The target is a DUF3240 domain-containing protein from Alteromonadales.

Target sequence: MFSSSLVFTFIVPKKHKDDVIDQLMLSDIASGFNIFPIMGYSKKHSAFSLEEQVRGYKDMLKFEVVIEQCELEKLKEELKLLFTTIKIRYWTTTITETGHL

Starting nanobody, numbered sequentially along the chain: EVQLLESGGGEVQPGGSLRLSCAASGFAVSDYLMSWYRQAPGKQREWVSHIYRHGVTAYAESVKGRFTISRDNAKNTLYLQMSSLRAEDTAVYYCARFVKDEDFFGIVWGQGTLVTVKP

Folding the sequences together gives this model.
């Protein structure tokens, strides 16, 4: 194994942006994170507003946080505090090498 | 200009109940992540509860089922309803707002209100 670092990636509705940022800023794990505006397309529109149903997508934010493998479960538990009523899609990506130039 | 003023602390018997209040000024409580923290003598300040902007609440494991955070946006006031109090709940309780500013990272704290649960 060359690195124990991974990218923890998750997607949230745009309306939750400030709460997610606050949670990550309070976390001892996340030293930094990146936010990407995305258009969330889905075949099922049950959670879409009327405007979203007309245009076919939902305004979402993708968050990427570089963490160590051993920190993953704690970060997940911290984020679960925020999302007790909705499910949040996440995934992890292993990092072969990370550093600064 | 931003101020948090806690009240409602006092002495209570084990198993008793108290409601803490935090009157906020200079901002709307609904626009921020609002929290309760507590600090027992000789210990580090610890998180108790959050209420997020979108209204979801979260609790530390040690207080789940016993404490309820809420807010009244019309009165600009945060509450902590505490029940089934135990000796280990004895602490100074602080209302908190998360601060994001160009030069500041941190939490705006109130002065605190003491809760004492008699042995």
């Amino acid at each position: 194994m060359f690195s124990s670092s991974l990218v923890f990636t998750f997607i949230v509705p745009k309306k939750h942006k400030d709460d997610v940022i606050d949670q990550l800023m309070l976390s001892d794990i996340a030293s930094g994170f990146n936010i990407f505006p995305i258009m969330g397309y889905s075949k099922k529109h049950s959670a879409f507003s009327l405007e979203e149903q007309v245009r076919g997508y939902k305004d979402m934010l993708k968050f990427e946080v570089v963490i160590e493998q051993c920190e993953l479960e704690k970060l997940k538990e911290e984020l679960k505090l925020l999302f007790t009523t909705i499910k949040i899609r996440y995934w992890t990506t292993t990092i072969t090498e990370t550093g600064h130039l | 200009e931003v101020q948090l003023l806690e009240s409602g602390g006092g002495e209570v018997q084990p198993g008793g109940s108290l409601r803490l209040s935090c009157a906020a000024s200079g901002f709307a409580v609904s626009d921020y992540l609002m929290s309760w923290y507590r600090q027992a003598p000789g210990k580090q300040r610890e998180w108790v509860s959050h209420i997020y902007r979108h209204g979801v609440t979260a609790y530390a494991e040690s207080v789940k089922g016993r404490f309820t955070i809420s807010r009244d946006n019309a009165k600009n006031t945060l509450y902590l309803q505490m029940s089934s109090l135990r000796a280990e709940d004895t602490a100074v309780y602080y209302c908190a707002r998360f601060v994001k500013d160009e030069d500041f990272f941190g939490i705006v704290w109130g002065q605190g209100t003491l809760v004492t649960v008699k042995p």

Every structure and binding outcome here is a computed prediction, and none comes from a measurement.

## Isoleucine at 56

Q: The starting nanobody has no reliable pose on the target, so its contacts are unknown. What happens with V to I at position 56, in its CDR2 loop?

A: Predicted binding is about the same, and the parent sequence stays as it is. The side chain grows by one carbon, but the pose remains uncertain.

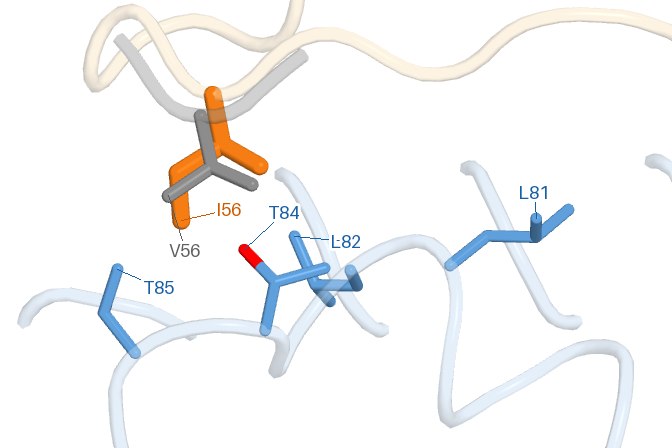
V to I at position 56 with target L81, L82, T84 and T85, showing the old side chain in gray, the new one in orange and target residues in blue. These views use one predicted model apiece and draw its polar contacts as dashes; the text counts only contacts that most of the models share.

## Asparagine at 52

Q: Binder Y52, also in CDR2, has no known partners in the parent sequence. How does Y to N at position 52 fare?

A: The mutant is predicted to bind worse and is dropped. A small amide replaces a broad aromatic ring, but there is no dependable pose to explain the loss.

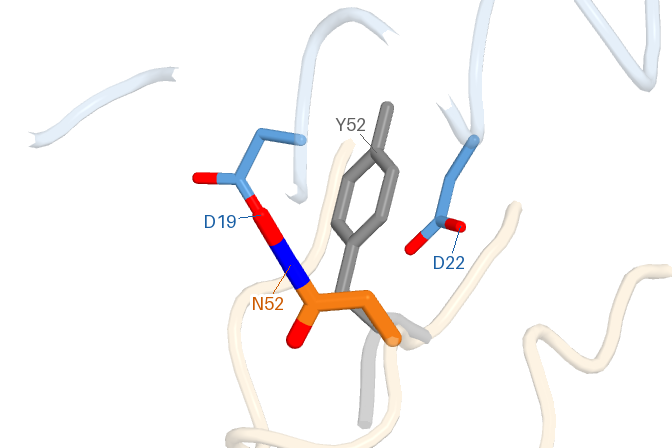
Y to N at position 52 with target D19 and D22, the parent overlaid on the mutant's pose.

## Tyrosine at 53

Q: Next door, binder R53 carries a positive charge, again with unknown contacts. What about R to Y at position 53?

A: Predicted affinity falls, so R53 stays. The charge may matter, though this mutant cannot be placed well enough to tell.

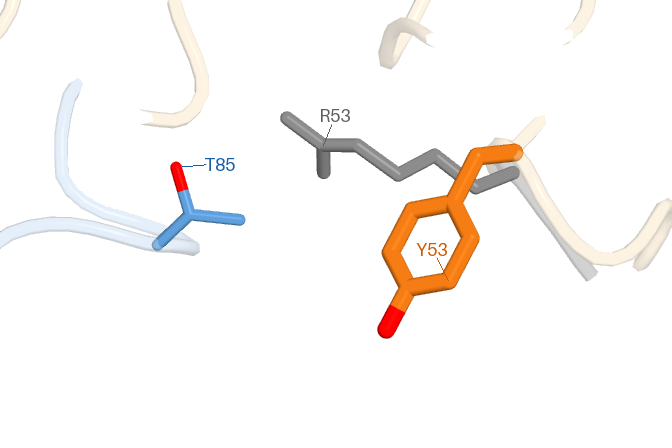
R to Y at position 53 with target T85, the parent overlaid on the mutant's pose.

## Lysine at 52

Q: Y to K at position 52 exchanges the CDR2 ring for a flexible, positively charged chain. What does that do?

A: Predicted binding is weaker, and the parent sequence stands. The pose is still unsettled, leaving the cause open.

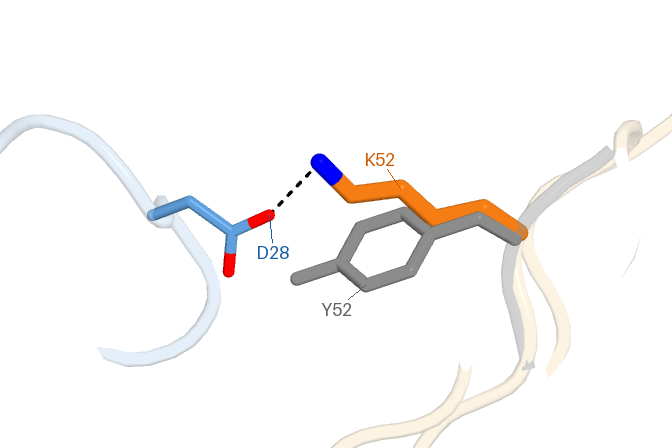
Y to K at position 52 with target D28, the parent overlaid on the mutant's pose.

## Positions 52, 54 and 106

Q: This mutant combines Y to R at position 52 and H to S at position 54 in CDR2 with G to S at position 106 in CDR3. None of the old residues has established contacts. How does it compare?

A: It is a predicted loss, and nothing is kept. With simultaneous mutations and no trustworthy pose, no single change can be blamed.

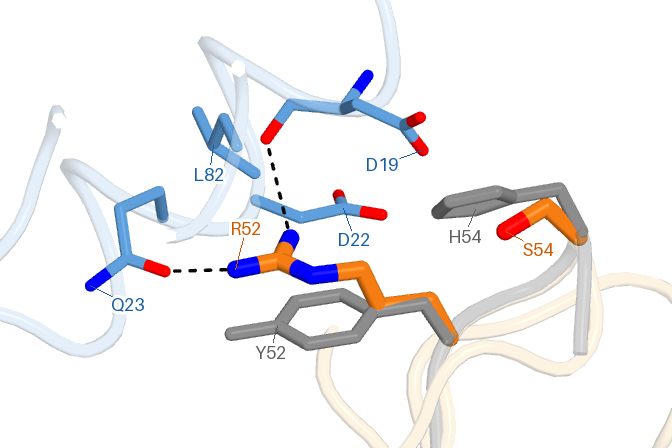
Y to R at position 52 and H to S at position 54 with target D19, D22, Q23 and L82, the parent overlaid on the mutant's pose.

## Glutamate at 58

Q: Binder A58 is a small CDR2 residue whose partners are undetermined. What follows from A to E at position 58?

A: The mutant is predicted to bind worse, so alanine remains. Added bulk or negative charge could be responsible, but the uncertain pose cannot distinguish them.

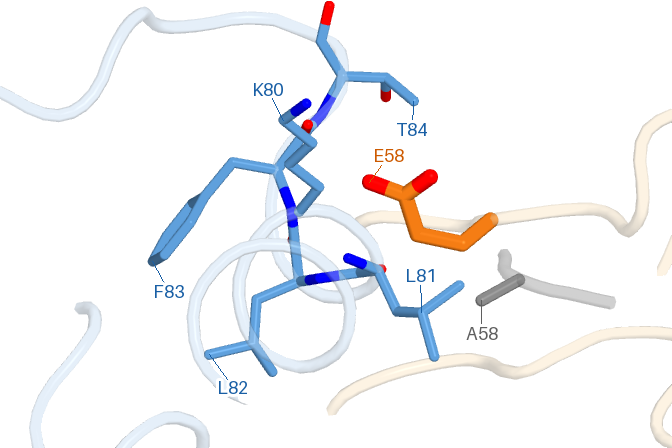
A to E at position 58 with target K80, L81, L82, F83 and T84.

## Positions 50, 56 and 107

Q: Still without known contacts, what if CDR2 takes H to A at position 50 and V to L at position 56, while CDR3 takes I to V at position 107?

A: Predicted affinity falls, and all three are discarded. No reliable pose emerges to show why.

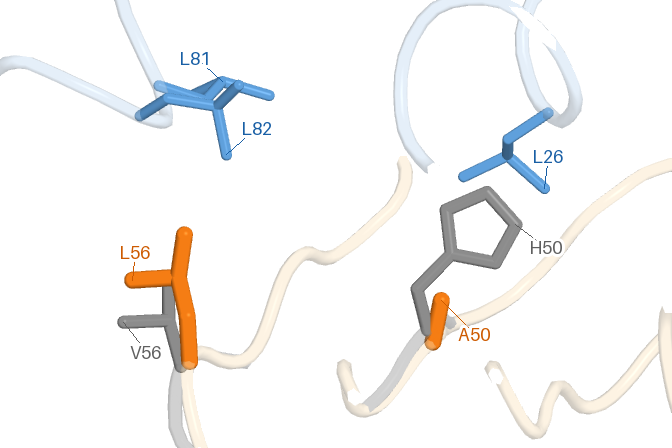
V to L at position 56 and H to A at position 50 with target L26, L81 and L82, the parent overlaid on the mutant's pose.

## Positions 100, 101 and 105

Q: Three CDR3 residues with unknown contacts change together: K to Y at position 100, D to T at position 101 and F to H at position 105. What is the result?

A: The modelled interface improves, and this mutant becomes the parent sequence. The nanobody now adopts a credible pose, with its Y100 against target I21 and M25 and its H105 against M25. Binder T101 makes no consistent contact.

A tyrosine ring plausibly suits this hydrophobic stretch of helix better than a charged lysine does, but the credit belongs to the three mutations together.

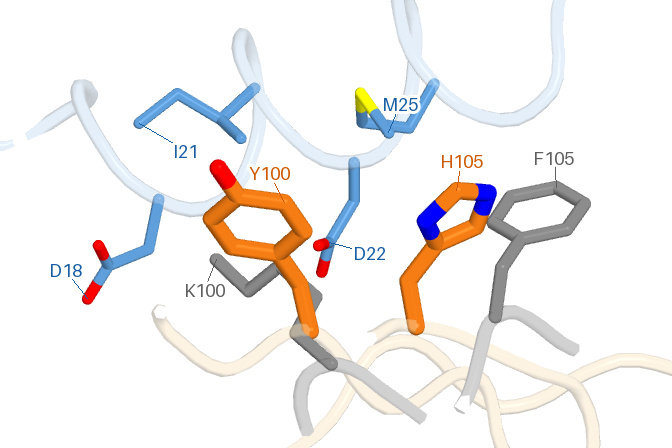
K to Y at position 100 and F to H at position 105 with target D18, I21, D22 and M25.

## Leucine at 98

Q: In the new parent sequence, F98 of CDR3 rests against target D22, M25 and L26. How does F to L at position 98 do?

A: Predicted binding is weaker, so F98 stays. Leucine still reaches target D22 and L26 but loses M25. It is hydrophobic too, yet probably too small to cover the same area of helix.

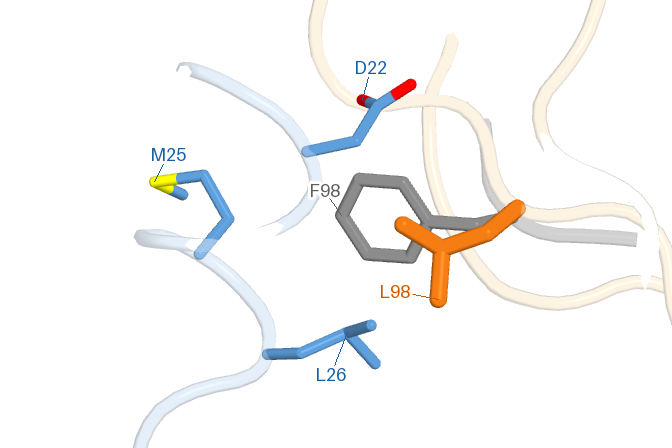
F to L at position 98 with target D22, M25 and L26.

## Positions 33, 53 and 98

Q: Binder L33, in CDR1, touches target D22 and L26, while binder F98 covers both and M25. Binder R53 lies against target D18 and D19, forms backbone-mediated hydrogen bonds with them, and makes salt bridges to D19 and D22. What comes of L to V at position 33, R to L at position 53 and F to D at position 98?

A: Predicted affinity falls sharply, and the mutant is rejected. Its pose is no longer reliable. Removing a positive charge and adding a negative one beside an acidic helix probably hurts, as may the reduced hydrophobic surface, but these effects cannot be separated.

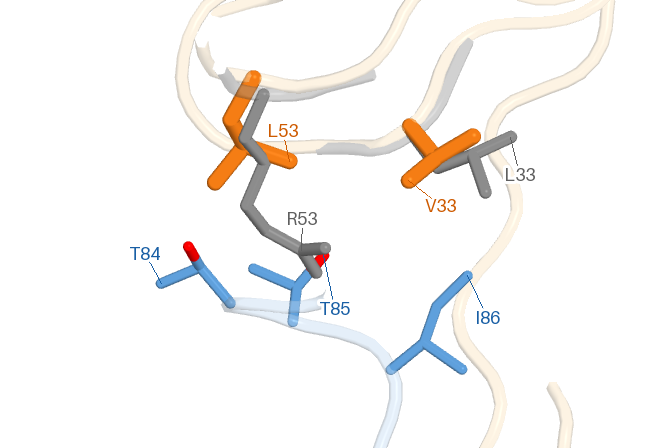
R to L at position 53 and L to V at position 33 with target T84, T85 and I86, the parent overlaid on the mutant's pose.

## Aspartate at 52

Q: Binder Y52 now sits against target D19 and L82 and hydrogen-bonds to Q23. What does Y to D at position 52 bring?

A: A large predicted loss, so tyrosine is retained. The mutant has no settled pose. Aspartate lacks the ring's reach and surface, and it may also be repelled by target D19.

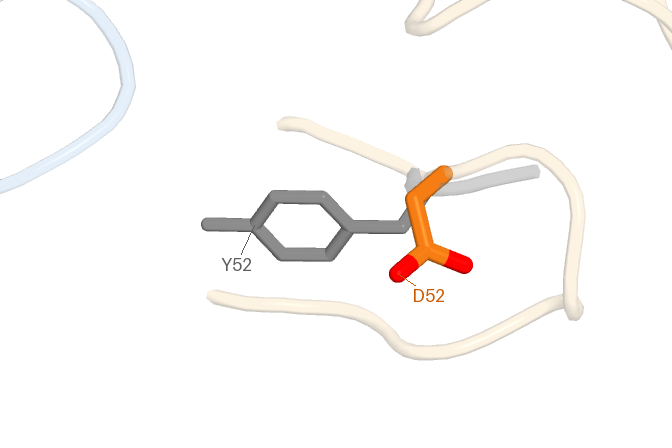
Y to D at position 52, the parent overlaid on the mutant's pose, with no target residue close enough to draw.

## Isoleucine at 56 with the changed CDR3

Q: In the current parent sequence, V56 only grazes target L81, L82 and T84. How does V to I at position 56 fare here?

A: The mutant is predicted to bind better and becomes the parent sequence. Its I56 settles against target L82. Elsewhere, binder Y100 gains packing and a hydrogen bond with target D22, while binder R53 loses its hydrogen bond to the target's D18 backbone and its packing and salt bridge with D19.

The extra carbon probably helps close a hydrophobic gap. The same mutation made little difference in the starting nanobody, which suggests that it pays off only once the binder is well seated.

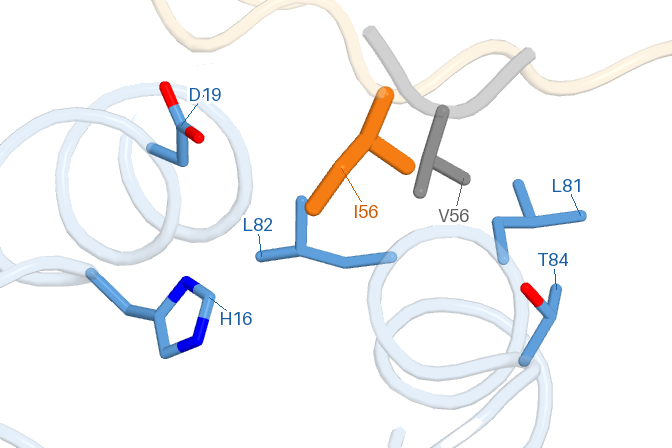
V to I at position 56 with target H16, D19, L81, L82 and T84.

## Positions 52, 53 and 98

Q: Binder Y52 contacts target D19, Q23 and L82, and binder F98 covers target M25 and L26. Binder R53 touches target D18, bonds to D19 through its backbone and pairs with the charge of D22. What about Y to R at position 52, R to S at position 53 and F to Y at position 98?

A: Predicted binding is far weaker, and none is carried forward. The pose becomes uncertain. Serine cannot form the salt bridge, and an arginine one position earlier may not replace it, though either aromatic substitution could also contribute.

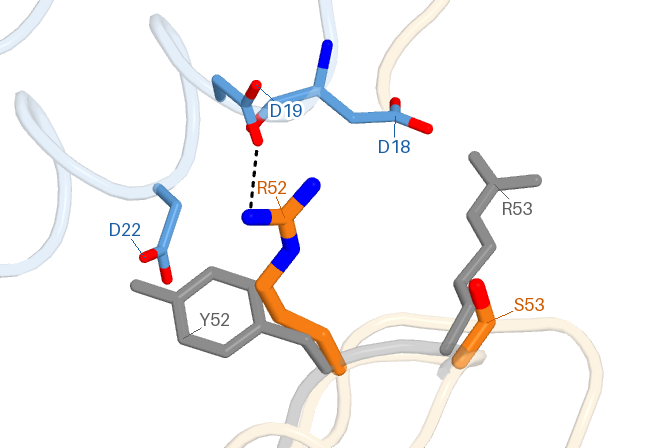
Y to R at position 52 and R to S at position 53 with target D18, D19 and D22, the parent overlaid on the mutant's pose.

## Serine at 54

Q: H54 in CDR2 makes only glancing contact with target K15 and D19. What happens with H to S at position 54 alone?

A: Predicted affinity rises substantially, and S54 joins the parent sequence. It hydrogen-bonds to target D19 through both its backbone and its side chain. Serine's short hydroxyl group can share a carboxylate with its own backbone NH, an arrangement that the bulkier histidine probably cannot match.

This mutation appeared earlier in a losing combination, where its companions or the different parent sequence may have hidden its value.

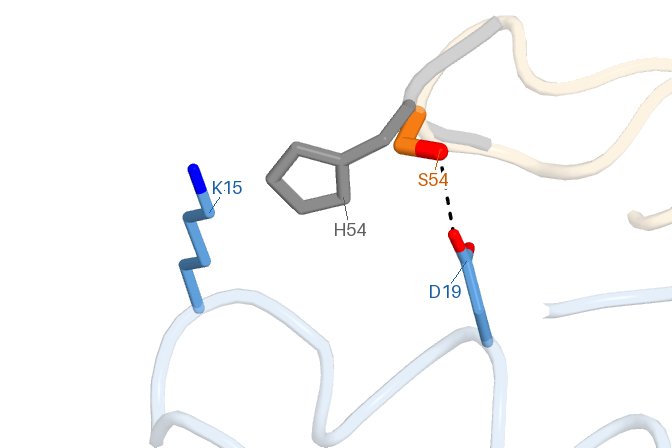
H to S at position 54 with target K15 and D19.

## Positions 52, 58 and 98

Q: Binder Y52 lies against target D19, Q23 and L82, with a hydrogen bond to Q23. Binder A58 meets target L81, and binder F98 meets target M25 and L26. How do Y to F at position 52, A to N at position 58 and F to L at position 98 fare together?

A: The modelled interface deteriorates markedly, so the parent sequence stands. Binder F52 keeps the packing but has no hydroxyl to bond with target Q23. Binder L98 trades target M25 for D22, and binder N58 still touches target L81 while adding a hydrogen bond to its backbone. Binder R53 gains a salt bridge to target D18, but binder W47 and I56 lose target L81 and L82, respectively.

The new polar contacts apparently do not make up for the losses. Leucine at 98 was already unfavorable alone, but each mutation's share here is unknown.

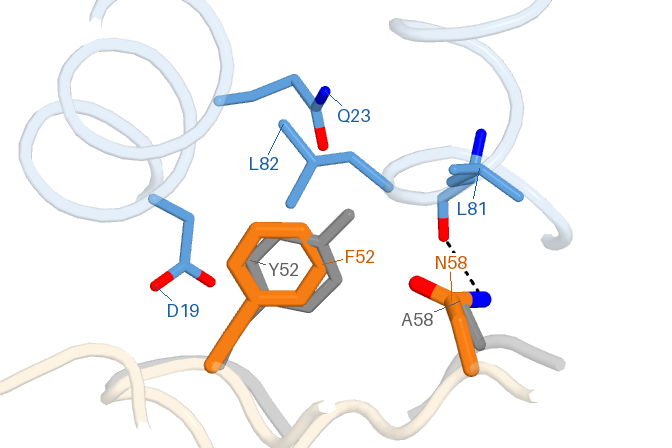
Y to F at position 52 and A to N at position 58 with target D19, Q23, L81 and L82.

## Asparagine at 100

Q: Y100 in CDR3 spans target I21, D22 and M25 and hydrogen-bonds to D22. What is the effect of Y to N at position 100?

A: Predicted binding is weaker, and Y100 stays. Asparagine retains only target M25. Binder F98 picks up target D22 and binder I107 picks up target L26, but these seem insufficient to replace the ring's coverage and hydrogen bond.

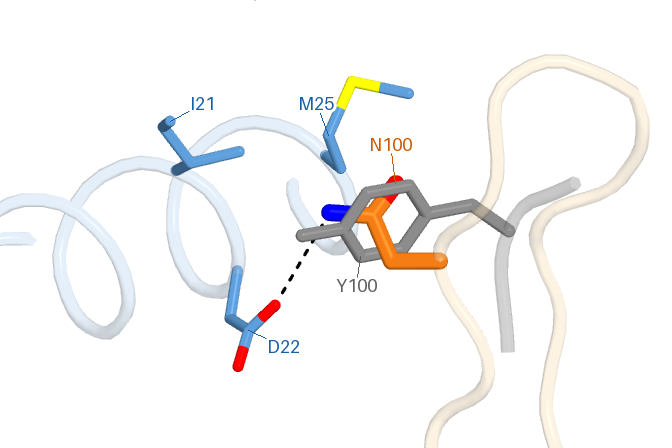
Y to N at position 100 with target I21, D22 and M25.

## Leucine at 52

Q: Binder Y52 still contacts target D19 and L82 and both touches and hydrogen-bonds to Q23. How does Y to L at position 52 compare?

A: The mutant is predicted to bind much worse and is set aside. It cannot be placed reliably on the target. Hydrophobicity alone seems inadequate here, and the position probably favors tyrosine's flat ring, perhaps together with its polar tip.

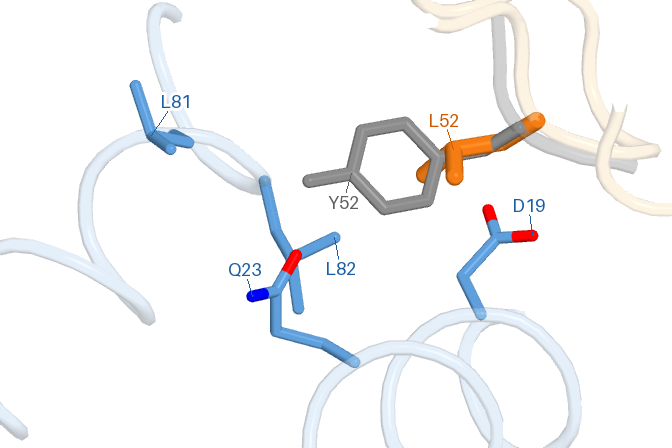
Y to L at position 52 with target D19, Q23, L81 and L82.

## What the predictions favor

The best design is the mutant that introduces S54 alone, and it also inherits I56, Y100, T101 and H105. It is predicted to bind far better than the starting nanobody, with a confidently modelled interface.

Its sequence: EVQLLESGGGEVQPGGSLRLSCAASGFAVSDYLMSWYRQAPGKQREWVSHIYRSGITAYAESVKGRFTISRDNAKNTLYLQMSSLRAEDTAVYYCARFVYTEDFHGIVWGQGTLVTVKP

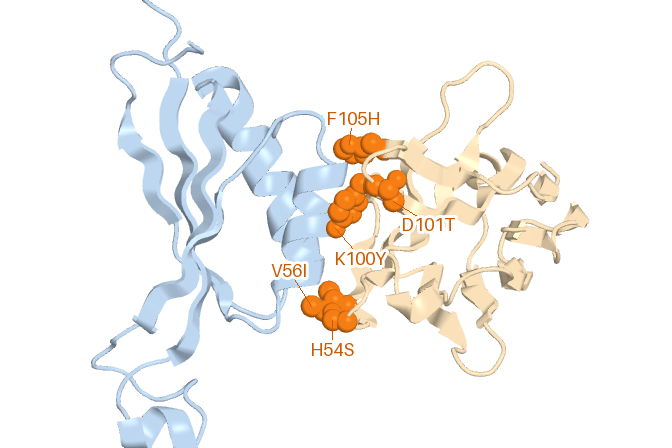
The whole final complex, with the target in pale blue, the binder in pale orange and side chains that differ from the start as orange spheres.

The predictions favor a binder that matches both the acidic and the hydrophobic parts of a largely helical site. Against target D18, D19, D22 and Q23, they favor hydrogen-bond donors and a positive charge in CDR2: tyrosine at 52 for Q23, arginine at 53 for D22 and a small serine at 54 for D19.

Over target I21, M25 and L26, they favor aromatic rings in CDR3, especially F98 and Y100. Binder H105 touches target M25 and hydrogen-bonds to its backbone, and binder L33 rests on target D22, though neither position is tested alone. Target L81 and L82 take nonpolar packing from binder I56, A58 and the framework's W47.

The predictions argue against replacing the binder's Y52 or R53, shrinking its rings at 98 or 100, and putting acidic side chains at 52 or 58. They also suggest that extra polar contacts are a poor trade when they come at the cost of existing packing and hydrogen bonds.